# Reading the interface between a minibinder and MjaVIP

Near its N terminus, the putative type II restriction enzyme MjaVIP of Methanocaldococcus jannaschii presents a mostly helical surface, where leucines, isoleucines and phenylalanines lie among charged side chains. A 104-residue minibinder covers this surface with its first and third helices. All structures here, and all judgments of how a substitution affects binding, are computed rather than measured.

The target sequence: MLHFGGFIMEINHISKILEKEREEYIRNKVEEYLKQGFSKDDAVNKANQSWRTYIGHRIQDVIYNLLKKFLKDSGLKVTTDKALNNRNLPEELDKVKRLIAINYGEYLFLPDADVIVYKVENNDIKIIAIISVKNSFRERRFETTYWKLKLKESPVTSHIKVFLATPDKDNEISYKCPNGKPKKMRIILEYELDGIYFLKEDFEETEKAKHFGKIVEDIIEISKKL

The starting binder: SEEEKKIEELMDKAYELLRKAHELLEEAEELAKKGDYEEAIKKLEEAVELLKEAVKLLEEALKIAKELGNERLAYSAQWLLFFADWLLEWVKELIEKIKKQLEE

A model of the two together, with the target as the first chain:
Amino acid sequence: MLHFGGFIMEINHISKILEKEREEYIRNKVEEYLKQGFSKDDAVNKANQSWRTYIGHRIQDVIYNLLKKFLKDSGLKVTTDKALNNRNLPEELDKVKRLIAINYGEYLFLPDADVIVYKVENNDIKIIAIISVKNSFRERRFETTYWKLKLKESPVTSHIKVFLATPDKDNEISYKCPNGKPKKMRIILEYELDGIYFLKEDFEETEKAKHFGKIVEDIIEISKKL
Amino acid sequence: SEEEKKIEELMDKAYELLRKAHELLEEAEELAKKGDYEEAIKKLEEAVELLKEAVKLLEEALKIAKELGNERLAYSAQWLLFFADWLLEWVKELIEKIKKQLEE
């Protein structure tokens, strides 16, 4: 007998499969940087940094395509920060961009949101959620929580749900400390964000910290309440 | 019901085909590390055929689940189908990369 969770959990292995690209990616990048005149040590460091960016984008692309496919029948649309940064932005996406912009006095900035879910009703656009994709938490640990706090400051954006999707490759937020307490980073992320969705099987599950397979249902349910 | 049992049987068979395809991927990786690129390609091509069959089974499972209005089983089939389709395309890309290396 098949269990529902078993089929959903196969998607959680995509990060593991993509990791198989790492050796060749690094080898090719080291060669490229050496040809540019970097030292061996610098080329290796740059290649590793390049890999972290690359794998993050690969995971983001999977998440984007998945949400676009699964949410279409619910009348929900999906875009990305990359699409919103294009120079020749279609009117619909220009409106999305303006609706998520953060006001810093004389300046407007986009949140660093990897994937954006919205709906269109009678030519009005309502932003439902943004999803930040993090492979690891070495840098910009609390960037996602910062953007959630900024979005809460305006009545135009305060309804927007902010989710984190992560394989948590280095187990930085998955498990409790040896003393039985949650890790500090996990406490802050879980408190401030609307949800954490893990792209792996084993982690401390809570009301807000779930398997990635639940994200589609959660987004659909939220959209119905708006 | 008999229809729901059929959906689950299709998905079970597709899951086992996915497991076998993963084994072939591991074997191909080891062969490629040894420089046995032609044999690695054979293993990957075998994996492609298993993945194509898994996709067909999952498309059938999804179709039946939707006709029944069984949202739970349709949802499960749709997730596994997405994974199978993605893996199939990933393996095809890998085959083309290895073939280019063999020509060089």

Each design is made from the best one so far, called the baseline, and compared with it.

## Along helix 3

Where does W90K land relative to the baseline? Far below it in predicted binding. The binder's W90 rests against target I17 and K20 and donates a hydrogen bond to target E21. Lysine could in principle pair with that glutamate, but the binder can no longer be placed reliably, suggesting that charge cannot stand in for the ring.

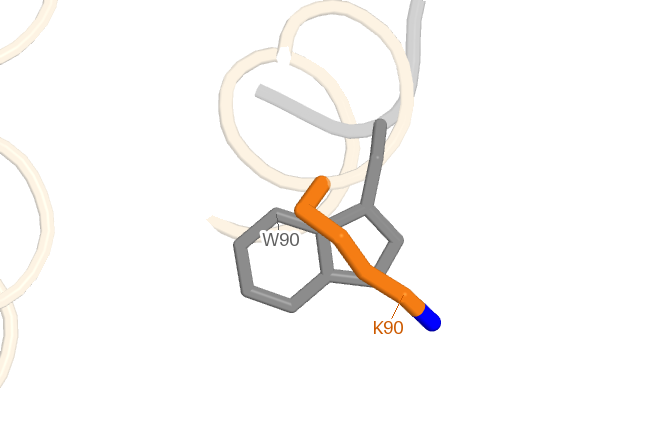
W90K, with the old binder overlaid on the new pose, the old side chain gray and the new one orange; target residues, blue in close-ups, are too distant to appear. Here and below, any dashes link polar atoms that lie close in one sampled model; a bond that most other predictions lack is treated as absent in the text.

Should we expect W90L to leave binding intact, or change it? The prediction is a large change for the worse. Leucine is hydrophobic, which ought to suit target I17, but it is smaller than tryptophan and cannot hydrogen-bond to target E21. No dependable complex emerges, so hydrophobicity alone seems insufficient.

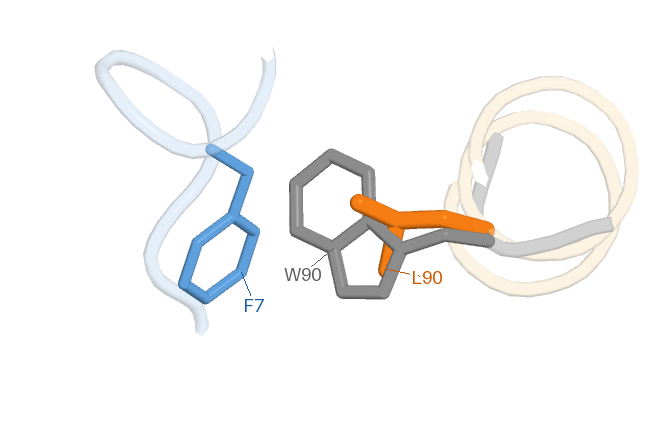
W90L beside target F7, with the old binder overlaid on the new pose.

If the budget covers only designs that improve binding, does Q78F qualify? It doesn't; predicted binding falls sharply. The binder's Q78 lies against target F70, for which another aromatic ring looks a natural partner. Yet the binder's position becomes uncertain, and the contacts do not explain why.

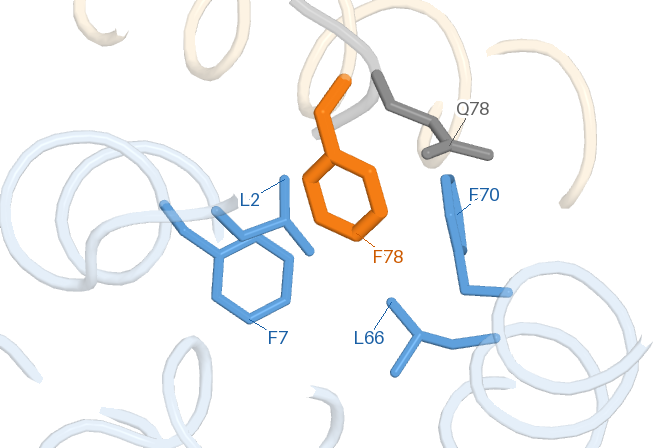
Q78F with target L2, F7, L66 and F70.

How does W90Y bind compared with the baseline? Slightly more tightly, by prediction, so it becomes the baseline. Tyrosine keeps the contact with target I17 and the hydrogen bond to target E21, and leans on that glutamate in place of target K20. Elsewhere, binder E29 loses its salt bridge to target K20, and binder L80 loses touch with target E10. Tyrosine probably fits because, like tryptophan, it combines a flat ring with a hydrogen bond donor.

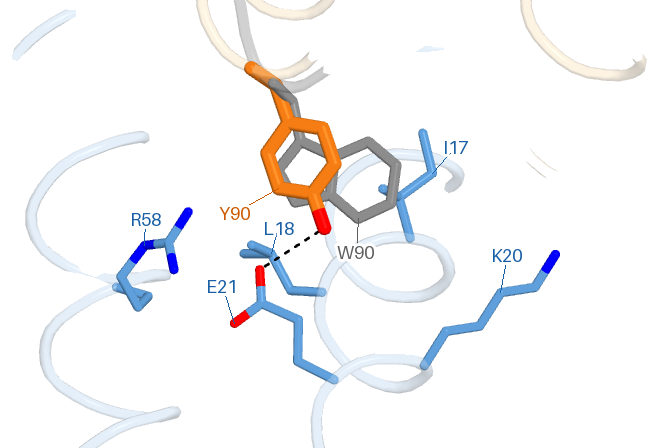
W90Y among target I17, L18, K20, E21 and R58.

## Helix 1 and the middle of the interface

What happens to binding with D12I? It likely drops a long way. In helix 1, binder D12 only grazes M1 and H3 at the target's N terminus, yet with isoleucine there the model finds no convincing arrangement. Such faint contacts do not account for so large a loss.

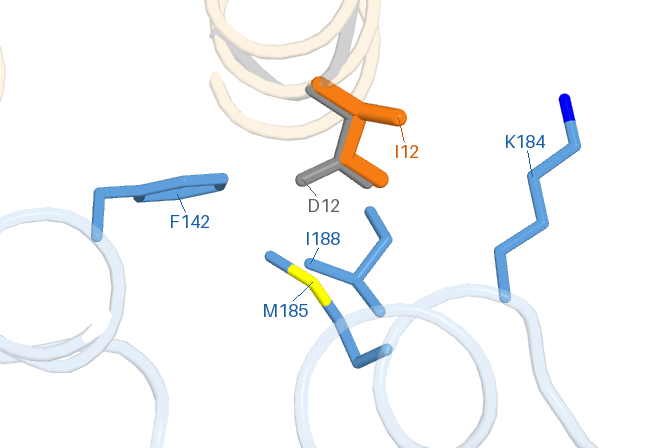
D12I near target F142, K184, M185 and I188, with the old binder overlaid on the new pose.

Where does L80D stand against the baseline? Far lower in computed binding. Binder L80, in helix 3, makes a nonpolar contact with target F7. With aspartate the binder adopts a different pose, in which D80 forms a salt bridge with target K69 but sits near the like charge of target E10. An acid probably suits neither the phenylalanine nor the glutamate.

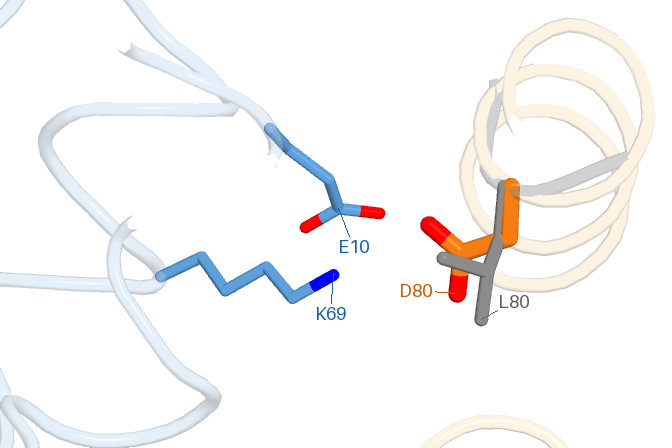
L80D with target E10 and K69, the old binder overlaid on the new pose.

Will W86M preserve binding or alter it? It is expected to weaken it greatly. Binder W86 spans a hydrophobic patch formed by target I14, I17, L18 and V62. The methionine design has no trustworthy placement, perhaps because a slender, flexible chain cannot cover what the broad indole ring does.

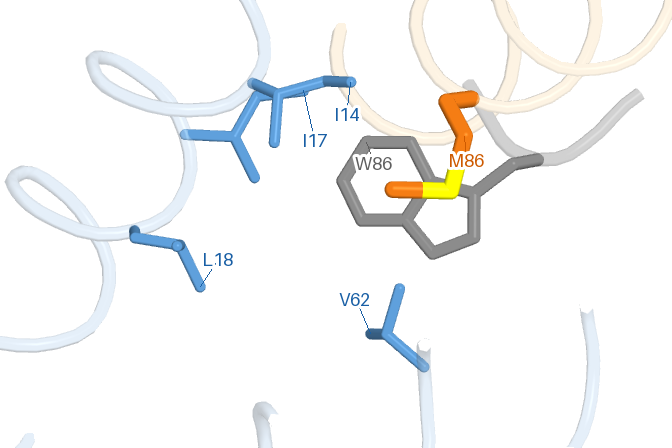
W86M with target I14, I17, L18 and V62.

With room only for improvements, does E26Q make the cut? No, modelled binding goes far down. Binder E26, in helix 1, forms a salt bridge with target K20. Glutamine has nearly the same shape but is neutral, and with it the docking becomes unreliable, which points to the charge as the useful feature.

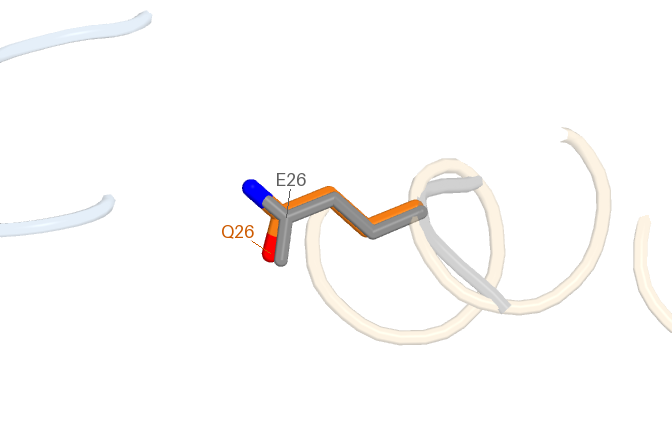
E26Q, with the old binder overlaid on the new pose and no target residue near enough to draw.

How does E26Q/S76A/K97R compare with the baseline? It is predicted to bind far more weakly. In the baseline, binder E26 pairs with target K20, binder S76 touches target F4, and binder K97 just brushes target E24. The new complex is too uncertain to read. E26Q was damaging alone and could explain the loss, so little can be said of the other two substitutions.

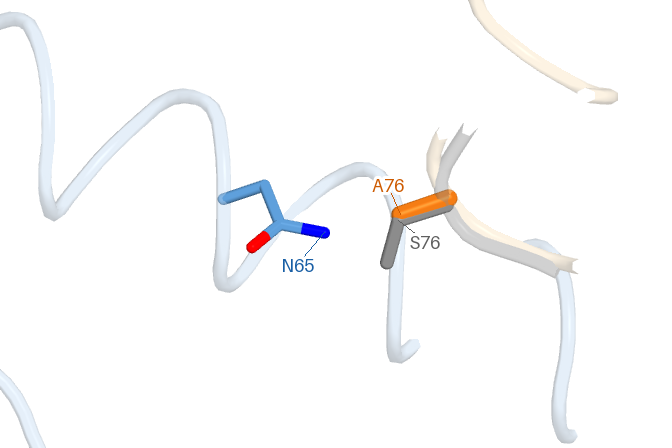
S76A near target N65, with the old binder overlaid on the new pose.

## The polar rim

What does H22R/K97R/Q101K do to binding? It likely raises it, and all three substitutions join W90Y in the baseline. In helix 1, binder H22 touched target I17, whereas R22 forms a salt bridge with target E10 and lies along target H13, hydrogen-bonding to it. In helix 3, position 97 exchanges its glancing contact with target E24 for a salt bridge to target E21, though it also nears the positive target R58. Position 101 turns a hydrogen bond with target E24 into a salt bridge, and binder E29 regains its bridge to target K20.

Matching the target's glutamates with positive charges plausibly explains the gain, but no single substitution can take the credit.

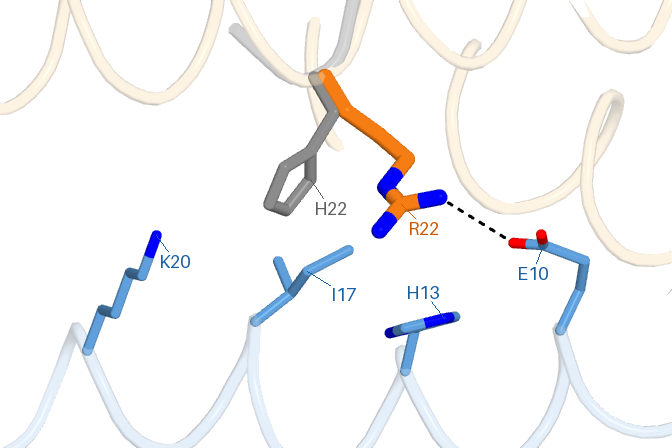
H22R with target E10, H13, I17 and K20.

Where does Y90F land relative to this baseline? The computation puts it far below. Binder Y90 sits against target I17 and L18 and hydrogen-bonds to target E21. Phenylalanine lacks only the hydroxyl, yet leaves the binder without a well-defined position. Taken with the lysine and leucine designs, this suggests that the site needs both a ring and a donor.

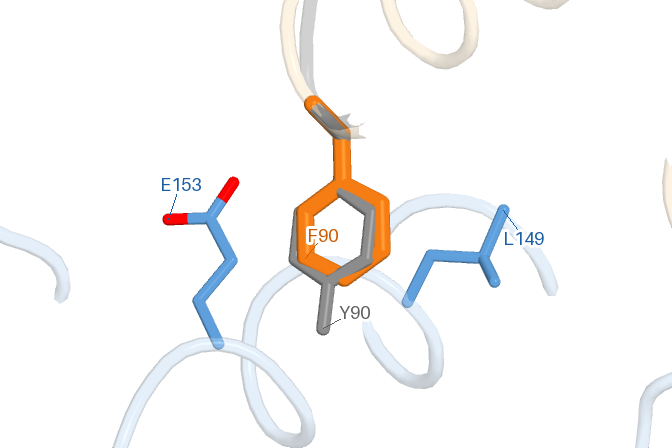
Y90F near target L149 and E153, with the old binder overlaid on the new pose.

## The first turns of helix 3

Should S76L leave binding as it is, or change it? It changes predicted binding greatly for the better, and is carried forward. Binder S76 touches only target F4, while leucine keeps that contact and also reaches target I8. A larger, nonpolar side chain probably fills this hydrophobic corner better than a small, polar one.

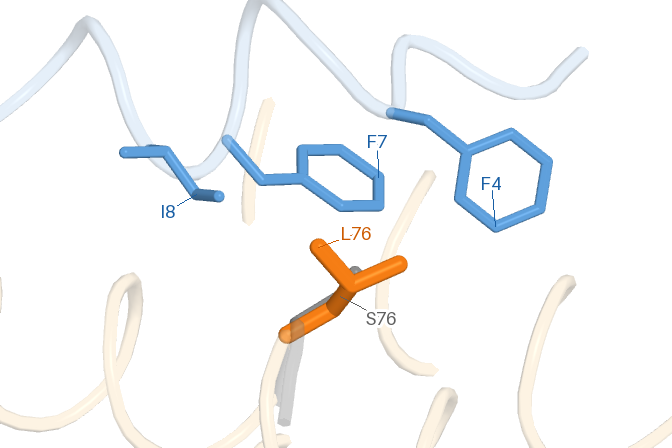
S76L with target F4, F7 and I8.

Does Q78V earn a place on a budget reserved for better binders? It does not; computed binding declines steeply. Binder Q78 again starts out against target F70, and with valine no credible binding mode is found. Both hydrophobic replacements fare badly, so glutamine's flexibility or polar tip may matter, although the contacts cannot settle this.

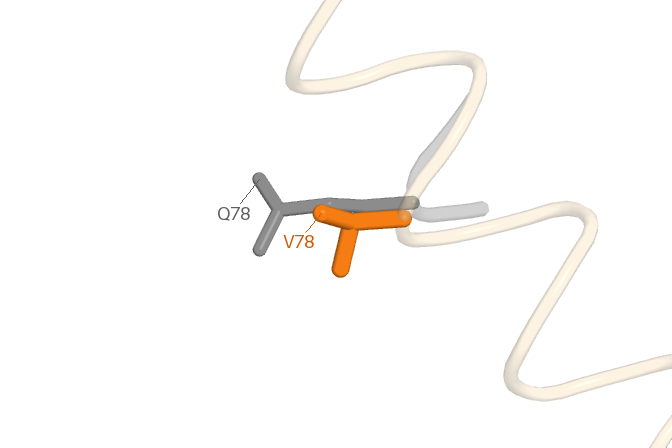
Q78V, with the old binder overlaid on the new pose and no target residue within drawing distance.

How does F83H bind next to the baseline? Much more weakly, the model predicts. Binder F83 nestles against target E10, H13 and I14, whereas histidine only skims target E10 and I11. The changes spread: binder M11 moves from target F7 to target L2, binder Y15 leaves target E10, and binder R22 loses its hydrogen bond to target H13. Binder Y75 gains a contact with target F4 and a hydrogen bond to target K214, apparently too little to offset a smaller, more polar ring at the center.

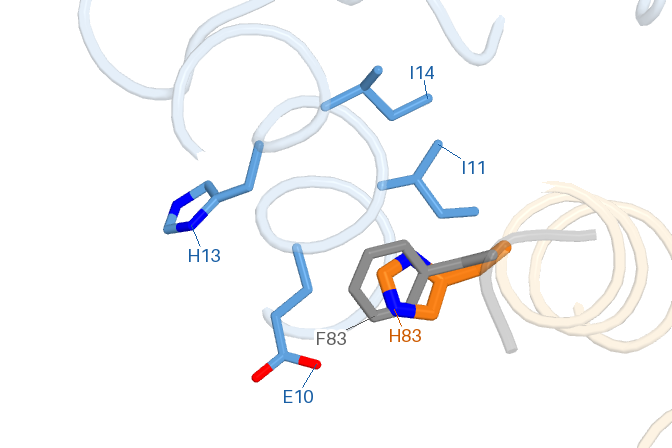
F83H with target E10, I11, H13 and I14.

## What this surface asks of a binder

The best design overall is H22R/S76L/W90Y/K97R/Q101K. It is predicted to bind far better than the start, and its interface is modelled with confidence.

Its sequence: SEEEKKIEELMDKAYELLRKARELLEEAEELAKKGDYEEAIKKLEEAVELLKEAVKLLEEALKIAKELGNERLAYLAQWLLFFADWLLEYVKELIERIKKKLEE

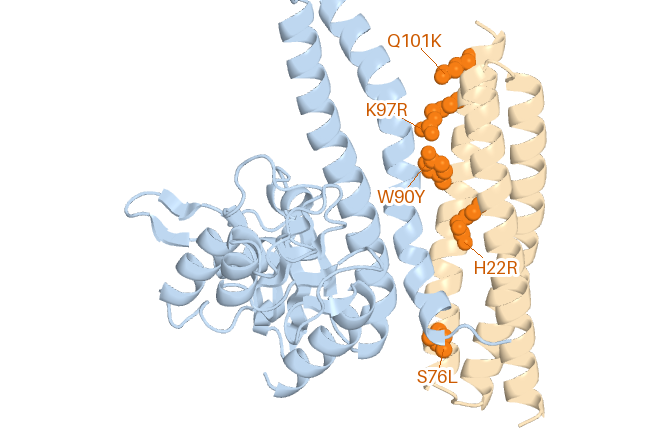
The final complex, with the target pale blue, the binder pale orange and the side chains that differ from the start as orange spheres.

The predictions favor a large hydrophobic face on binder helix 3: leucine at 76 for target F4 and I8, leucine at 80 for target F7, phenylalanine at 83 against target I14, and tryptophan at 86 over the patch around target I17. Binder W79 and F82 also make broad contacts, though neither was varied. Position 90 does best with an aromatic donor for target E21, tyrosine slightly ahead of tryptophan.

Around that face, they favor complementary charges: binder E26 opposite target K20 and, as a set, binder R22, R97 and K101 opposite target E10, E21 and E24. They argue against an acid at binder position 80, smaller side chains at 83 or 86, losing either ring or donor at 90, and neutralizing 26. They also caution against adding hydrophobicity indiscriminately, since binder D12 and Q78 both outperform the nonpolar replacements tried.